Mutations in a minibinder against Tautomerase

The target was Tautomerase: MPTILIKTPADALTALQRERMIAAVNTAATQCSGLGPDPRQRSLCWVIAEEVPAGFWRCGGSADFLHVIPCLVHVLAPAGVLDEQHRSRYAAVVHQAILESLALPDTQRLVASIMVSDVTDGTWGPNGQLWTLPQFVEAAGYSHLQAPVNR

The starting minibinder was: NEIFENLDVDLDELFNENGPGFYFHELLVIMLFERDDGTSRLVFLFFDPEDGEVLVSISVDLPKGVTKEEIKEVAKEVVEEGKEKIKELEQ

This is the structural model for those sequences.
């Protein structure tokens, strides 16, 4: 919360490139999501990267990734955390984080397919529970959703 | 200019031990990436308030051995450059 799922082809990147990409995406996602500064809040950002075995990824029927490095990214956030403009910025920042962290040589270019999805309120939650947006806000901080509470 | 009154304090977020550092201020994002050869790269994204799209993107390569203070000064200068480019687009 967010959860960021990343797929890359197995032969496309070095281990160091993947490690740098994961670290950059974690920072981008933490900041773009508005997670609070508490380590417990920050730990709610999950970045999961997987390699797709050689030959199992096709772009227009081709598995030739000599020049084009494809990357699939799924950004999942609870409904109500992001609005349309925020999703646009999120996609741009995550793309830049991946691009710069990979530091590709001039003979290659990144082609990233990024989806930013809301999870319907009440359909996502931890440890066998499903949460509503107020419970996510309390757990994660979501600084852009914090309003003064009149008590 | 009130937004940048405490810019040096805010820009400390650019310096992250475990990866690139990011500075977020509403419609501006600044990112600092370190390269294997000890050089660095700053990236600036200025967003459109209407649709959240990137209006201006600026990247700056920094040589080895630049200090934290030098990086902050470059960032402040490039922010002003980006503001000027946005004004030009509005014409």
């Amino acid at each position: 919360m967010p959860t960021i799922l990343i797929k890359t082809p197995a032969d496309a990147l070095t281990a160091l490139q993947r490690e740098r990409m994961i670290a950059a995406v974690n920072t981008a996602a933490t900041q773009c999501s508005g997670l609070g500064p508490d380590p417990r809040q920050r730990s709610l950002c999950w970045v999961i990267a997987e390699e797709v075995p050689a030959g199992f990824w096709r772009c227009g029927g081709s598995a030739d990734f000599l020049h084009v490095i494809p990357c699939l990214v799924h950004v999942l956030a609870p409904a109500g955390v992001l609005d349309e403009q925020h999703r646009s910025r999120y996609a741009a920042v995550v793309h830049q984080a991946i691009l710069e962290s990979l530091a590709l040589p001039d003979t290659q270019r990144l082609v990233a397919s990024i989806m930013v999805s809301d999870v319907t309120d009440g359909t996502w939650g931890p440890n066998g529970q499903l949460w509503t947006l107020p419970q996510f806000v309390e757990a994660a901080g979501y600084s852009h959703l914090q309003a003064p509470v009149n008590r | 200019n009130e937004i940048f009154e405490n810019l040096d304090v805010d820009l400390d977020e650019l310096f992250n031990e475990n990866g690139p550092g990011f500075y977020f201020h509403e419609l501006l994002v600044i990112m600092l990436f370190e390269r294997d050869d000890g050089t660095s790269r700053l990236v600036f994204l200025f967003f459109d308030p209407e649709d959240g799209e990137v209006l201006v993107s600026i990247s700056v390569d920094l040589p080895k051995g630049v200090t934290k203070e030098e990086i902050k000064e470059v960032a402040k200068e490039v922010v002003e450059e980006g503001k000027e480019k946005i004004k030009e687009l509005e014409q």

All structures and changes in binding described here were predicted by computation, not measured.

1. F47Y+D51N was predicted to diminish binding sharply relative to the starting design, which remained the incumbent. On strand 3 of the binder, F47 had rested against target R89, A92 and V93, whereas tyrosine kept only R89. Binder loop position 51 skimmed target Q85 and S88 either way, and binder H25 gained a backbone hydrogen bond to target R89. The added hydroxyl may have suited the nonpolar A92 and V93 poorly, but the two mutations were not separated.

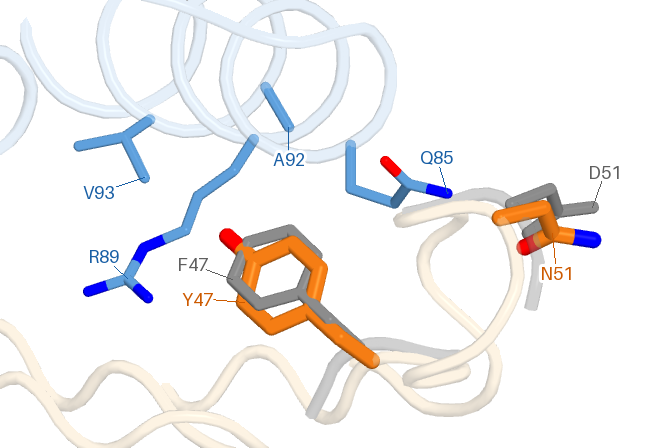
F47Y+D51N, with old side chains in gray, new ones in orange, and target Q85, R89, A92 and V93 in blue. These views use one predicted model apiece and draw its polar contacts as dashes; only those that persist from model to model count as bonds in the text.

2. E53D came out level with the incumbent in the prediction and was not kept. This binder loop residue only grazed target S88 at either length, although binder D51 picked up a backbone hydrogen bond to S88. Shortening a peripheral side chain while preserving its charge apparently mattered little.

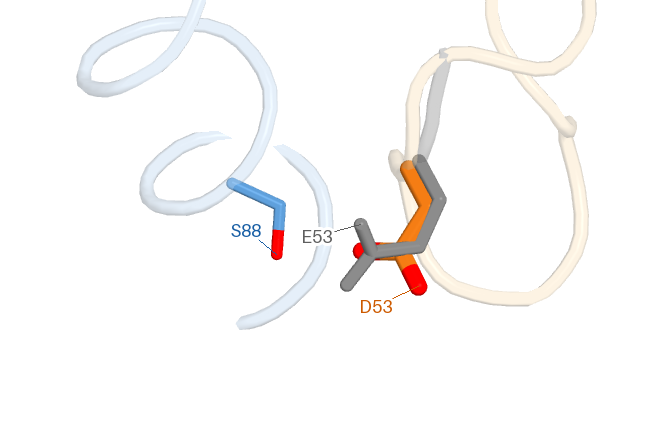
E53D beside target S88.

3. D51Y underperformed in silico and was dropped. Despite its size, tyrosine made no more of target Q85 and S88 than aspartate had. Elsewhere, binder E26 gained a backbone hydrogen bond to target R89, while binder F24 lost its packing against target V93. Removing a negative charge near R89 may have cost something, but the contacts offered no clear explanation.

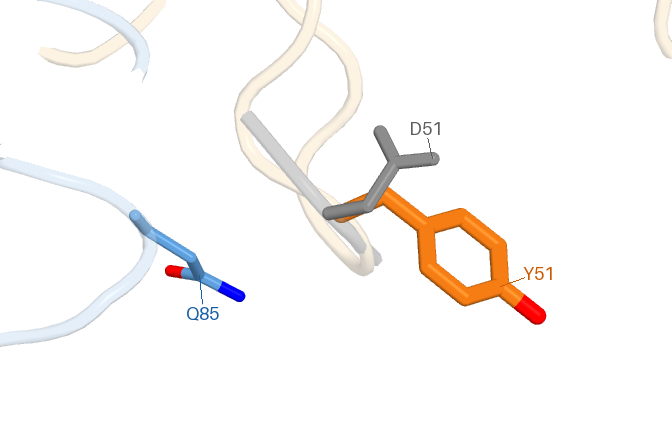
D51Y with target Q85.

4. F33L+L45M came out far behind in the prediction and was discarded. In the incumbent, F33 on strand 2 lay against target A97 and E100, and L45 on strand 3 against target V93. The variant could not be placed reliably on the target, so its contacts were unknown. Losing an aromatic ring and exchanging a branched side chain for a more flexible one could each have loosened the fit.

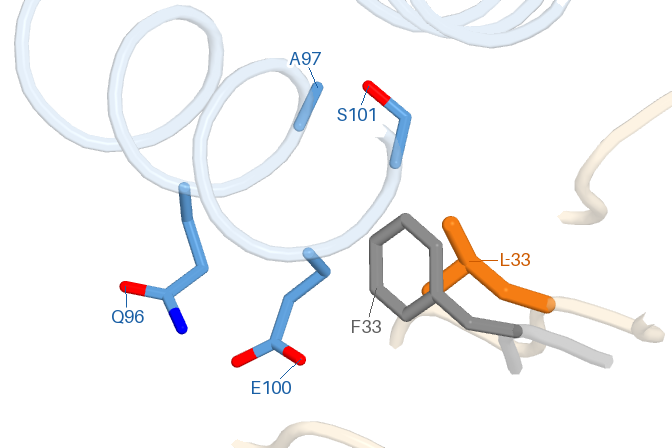
F33L with target Q96, A97, E100 and S101.

5. E26R+E50V left predicted binding about the same, and the incumbent stayed. Both mutations lay in binder loops. Position 26 went from a marginal contact with target R89 to a backbone hydrogen bond with it, while position 50 gave up its backbone hydrogen bond to target Q85 and merely brushed that residue. The gain and loss may have cancelled, or neither may have mattered much.

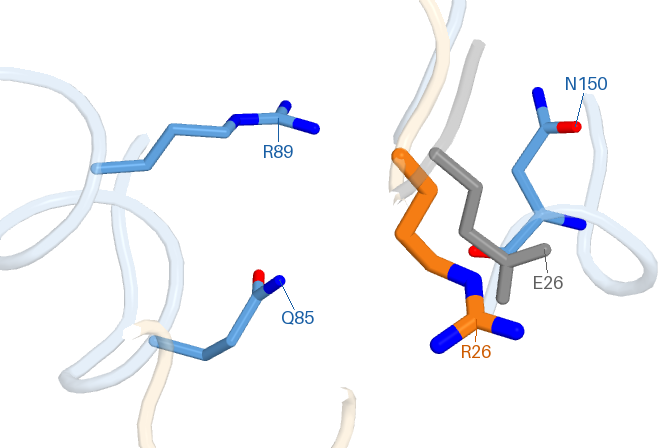
E26R with target Q85, R89 and N150.

6. R41I+G52S underperformed by a wide margin in silico and was not retained. Isoleucine at binder position 41, on strand 3, still leaned on target E100 but could not form arginine's salt bridge. Serine at binder loop position 52 pressed against target Q85, which glycine had scarcely reached. Binder L45 gained target A92, but binder F47 lost target V93 and binder E50 lost its backbone bond to Q85. Either the missing charge pair or a disturbed loop could have been responsible.

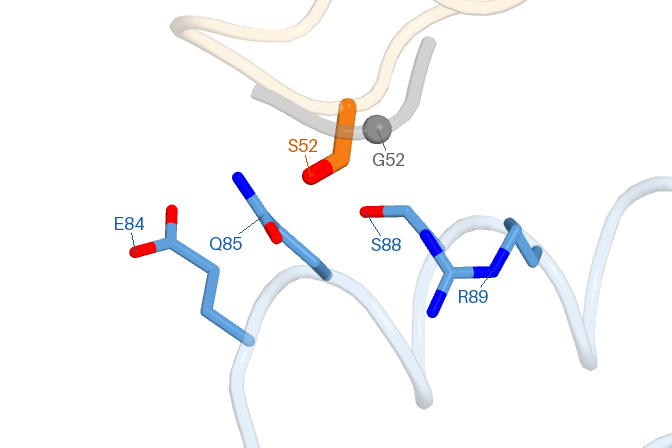
G52S with target E84, Q85, S88 and R89.

7. F33Y+V54T was predicted to diminish binding, so the incumbent stood. Binder Y33 covered target A97 and E100 as phenylalanine had, and binder loop position 54 stayed at the fringe of target A92. Binder L27 gained packing against target R89. These contacts did not account for the decline. Both mutations added a hydroxyl with no new hydrogen bond to the target, which can be costly if the group is shielded from water.

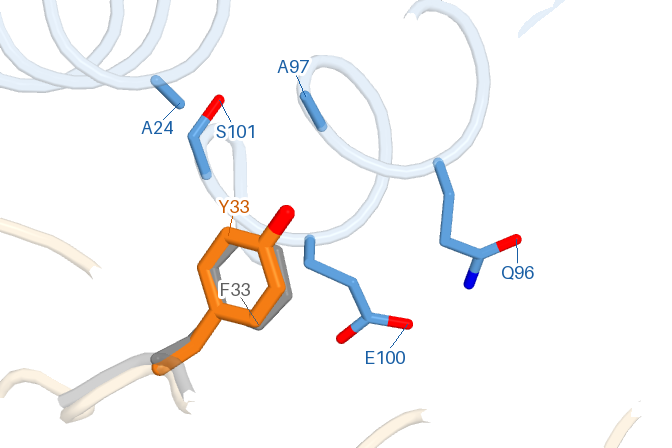
F33Y with target A24, Q96, A97, E100 and S101.

8. With L11I+V43F, the design came out behind in the prediction, and neither mutation was kept. Binder position 11, in helix 1, had no lasting contact with the target before or after. On strand 3, binder V43 had fitted against both target Q96 and E100, but phenylalanine met only Q96. The ring may have been too bulky there, although an effect of L11I on the binder's fold could not be excluded.

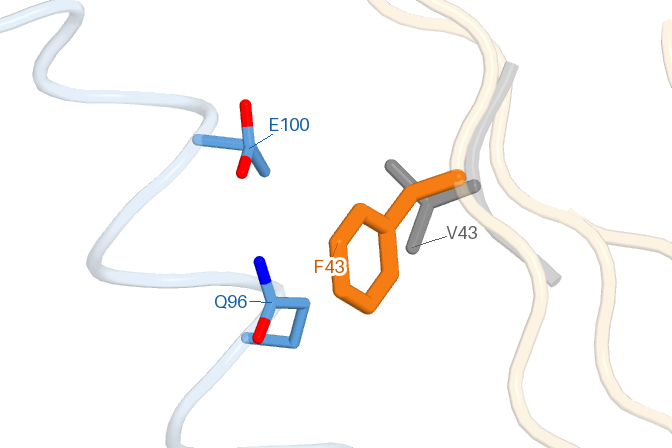
V43F beside target Q96 and E100.

9. F24Y+E50D roughly matched the incumbent in silico and was not adopted. On strand 1, binder F24 had nestled against target Q31, C32 and V93, whereas tyrosine made only glancing contact with target Q31, C32, H86 and R89. Binder D50 preserved the backbone hydrogen bond to target Q85. Binder F22 gained packing against Q31, which may have offset the looser fit at position 24.

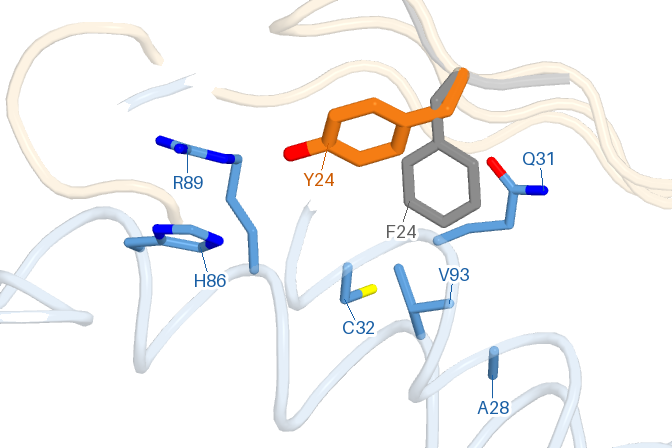
F24Y with target A28, Q31, C32, H86, R89 and V93.

10. G52D was predicted to diminish binding greatly and was rejected. Where glycine had hardly touched the target, aspartate packed against target Q85, made a backbone hydrogen bond to S88 and formed a salt bridge with R89. Binder H25 and E26 also gained backbone bonds to R89, and binder L45 reached target Q96. Yet, as in variant 6, binder F47 lost target V93 and binder E50 lost its bond to Q85. Glycine permits backbone shapes that other residues resist, so a side chain here may have distorted the loop at a cost the new contacts could not repay.

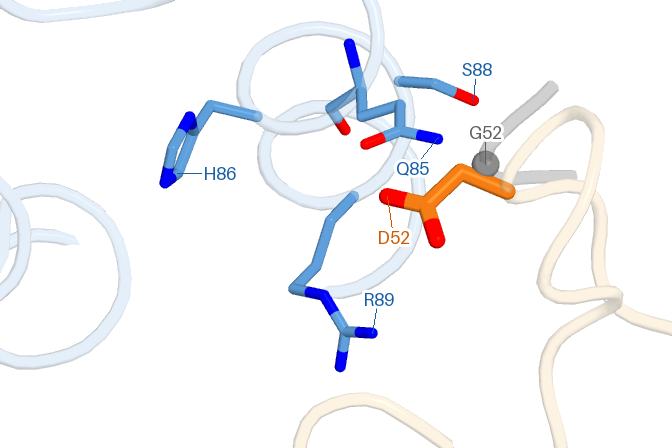
G52D with target Q85, H86, S88 and R89.

11. D36N+F47Q fell far behind the incumbent in the prediction and was set aside. Neutralizing binder loop residue D36 removed its salt bridge to target R20, and binder Q47 replaced the ring's broad packing with a hydrogen bond to target R89. Binder N18, F22 and F24 gained contacts, while binder P20, R41 and L45 lost packing against target A24, E100 and V93, respectively. A polar bond was probably a poor substitute for an aromatic face, but the lost salt bridge may have shared the blame.

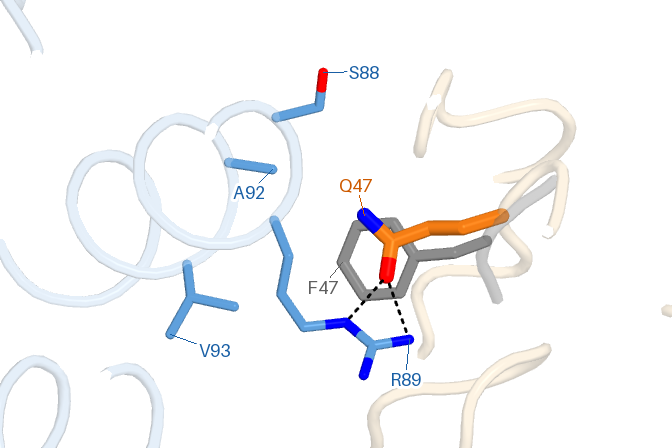
F47Q with target S88, R89, A92 and V93.

12. F47I underperformed heavily in silico, leaving the incumbent in place. Isoleucine held no consistent contact with the target, where phenylalanine had spanned target R89, A92 and V93. New packing of binder L45 against target Q96 and a backbone bond from binder D51 to target S88 did not compensate. This single mutation suggested that hydrophobicity alone was insufficient. Together with variants 1 and 11, it pointed to a need for the reach and flat, nonpolar face of phenylalanine.

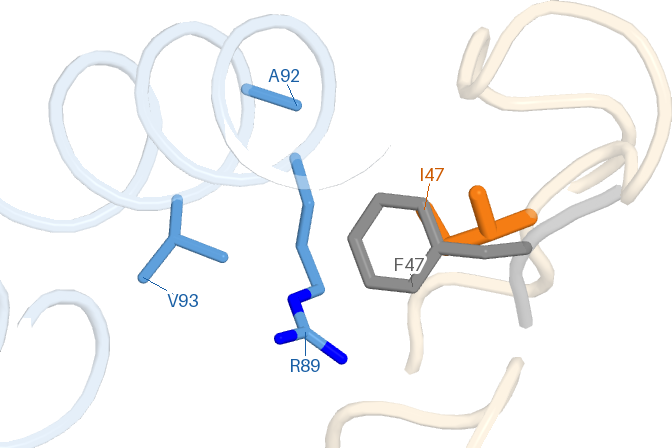
F47I beside target R89, A92 and V93.

13. D36E made no appreciable difference to predicted binding and was not carried forward. The longer binder side chain kept the salt bridge to target R20 and added packing against target L16 and R20. Either acid appeared able to supply the charge pair, with little benefit from the extra surface.

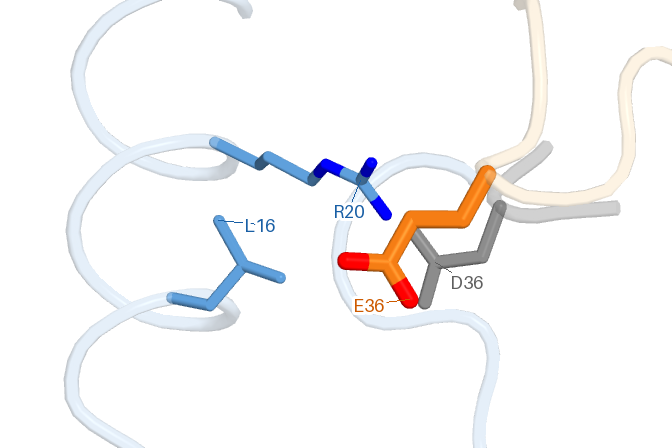
D36E beside target L16 and R20.

14. For L45Y, the prediction was greatly diminished binding, and the incumbent held. Leucine had sat against target V93, whereas tyrosine lay against target A92 and Q96 and hydrogen-bonded to Q96. Binder F33 also gained Q96, but binder F47 lost V93. The larger, more polar side chain may have crowded strand 3 away from that nonpolar part of the target helix.

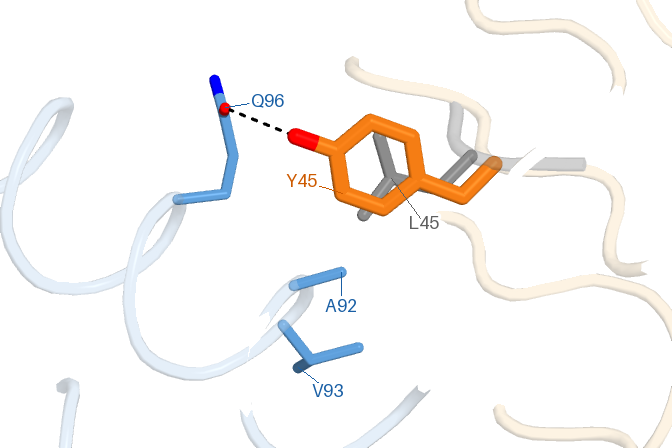
L45Y with target A92, V93 and Q96.

15. P20N was predicted to boost binding and became the new incumbent. Proline in this binder loop had rested on target A24, and asparagine instead hydrogen-bonded to target T27. Nearby, binder N18 gained backbone hydrogen bonds to target Q31 and R42, and binder F22 gained packing against Q31, although binder F24 lost target V93. Removing proline's constraint on the backbone plausibly let the loop settle against these polar partners.

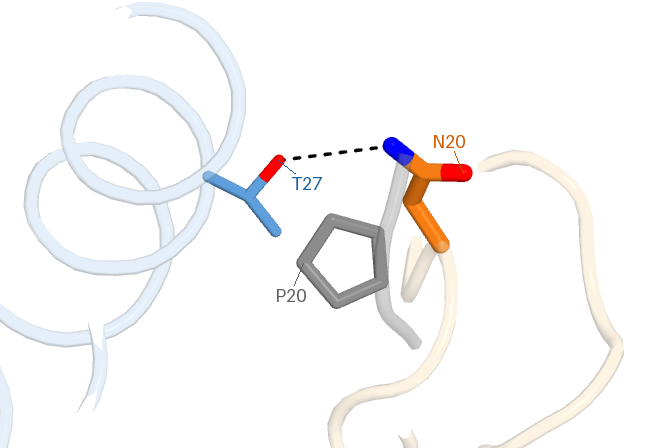
P20N beside target T27, with the old binder laid onto the new pose.

16. V29A+V78T, added to the P20N design, came out ahead in the prediction and was carried forward as the incumbent. On strand 2, binder V29 had packed against target V93, which alanine only just reached. Binder position 78, in helix 2, made no persistent target contact in either form. Binder F24 gained packing against target H86 and R89, and binder N18 added a hydrogen bond to target R42. A smaller residue at 29 may have given F24 room to settle, but neither mutation was tested alone.

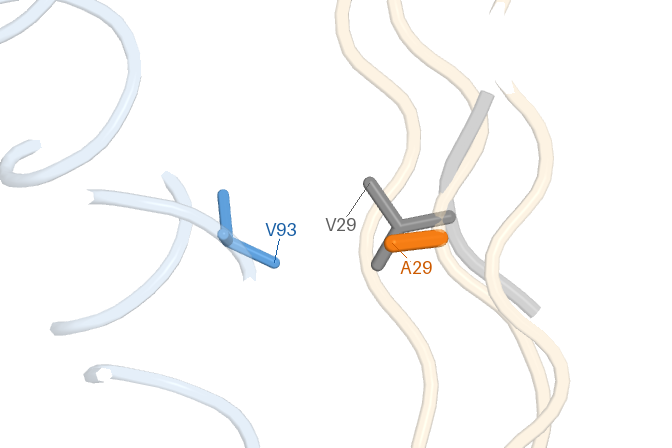
V29A beside target V93.

17. F24Y performed on a par with the incumbent in silico and was not kept. Binder F24 had lain against target Q31, C32, H86, R89 and V93. Tyrosine retained the packing against Q31 and C32 and hydrogen-bonded to R89, perhaps balancing the packing it gave up. As in variant 9, this position appeared to tolerate either ring.

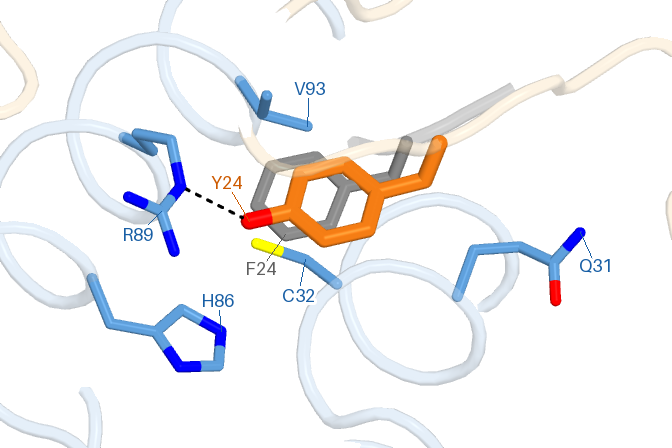
F24Y with target Q31, C32, H86, R89 and V93.

The best design overall carried P20N+V29A+V78T and outperformed the starting design in silico, with a confidently modelled interface. Its sequence was: NEIFENLDVDLDELFNENGNGFYFHELLAIMLFERDDGTSRLVFLFFDPEDGEVLVSISVDLPKGVTKEEIKEVAKETVEEGKEKIKELEQ

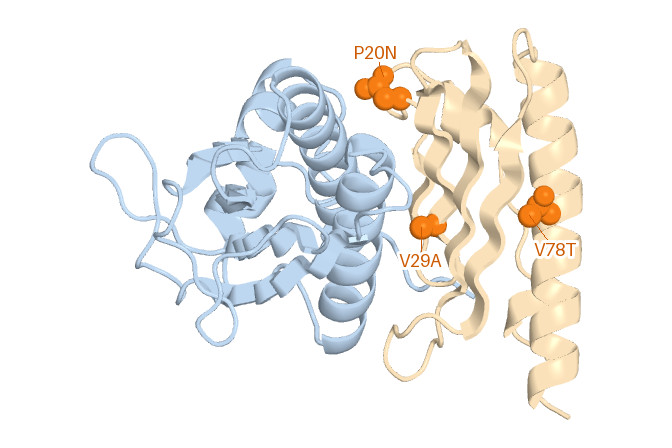
The whole final complex, with the target in pale blue, the binder in pale orange and the side chains that differ from the start as orange spheres.

The predictions favored a largely hydrophobic binder sheet laid across the target's helices. In the final model, binder F22 covered target T27, A28, Q31 and V93, while binder F24 reached from target Q31 and C32 to H86, R89 and V93. Binder M31, F33, V43 and L45 lined the target helix from A92 to E100. Position 24 accepted phenylalanine or tyrosine, whereas every variant that replaced F33, V43, L45 or F47 fell behind, with single mutations supporting leucine at 45 and phenylalanine at 47. Binder F47 packed only against target R89 in the final model, so its earlier contact with V93 was apparently not essential.

Around that core, the favored design paired binder R41 with target E100, and an acid at binder 36 with target R20, where aspartate and glutamate served alike. It kept glycine at binder 52, with that residue and binder E50 making backbone hydrogen bonds to target S88 and Q85, respectively. Asparagine was preferred to proline at binder 20, possibly because it helped binder N18 engage target Q31 and R42, since its own bond to T27 was not among the final contacts. Alanine at binder 29 was favored in combination with threonine at 78. The predictions argued against adding bulk at binder 43 or 45, placing tyrosine at 51, giving 52 a side chain or removing either salt bridge, though the evidence on position 43 and the salt bridges came only from paired mutations.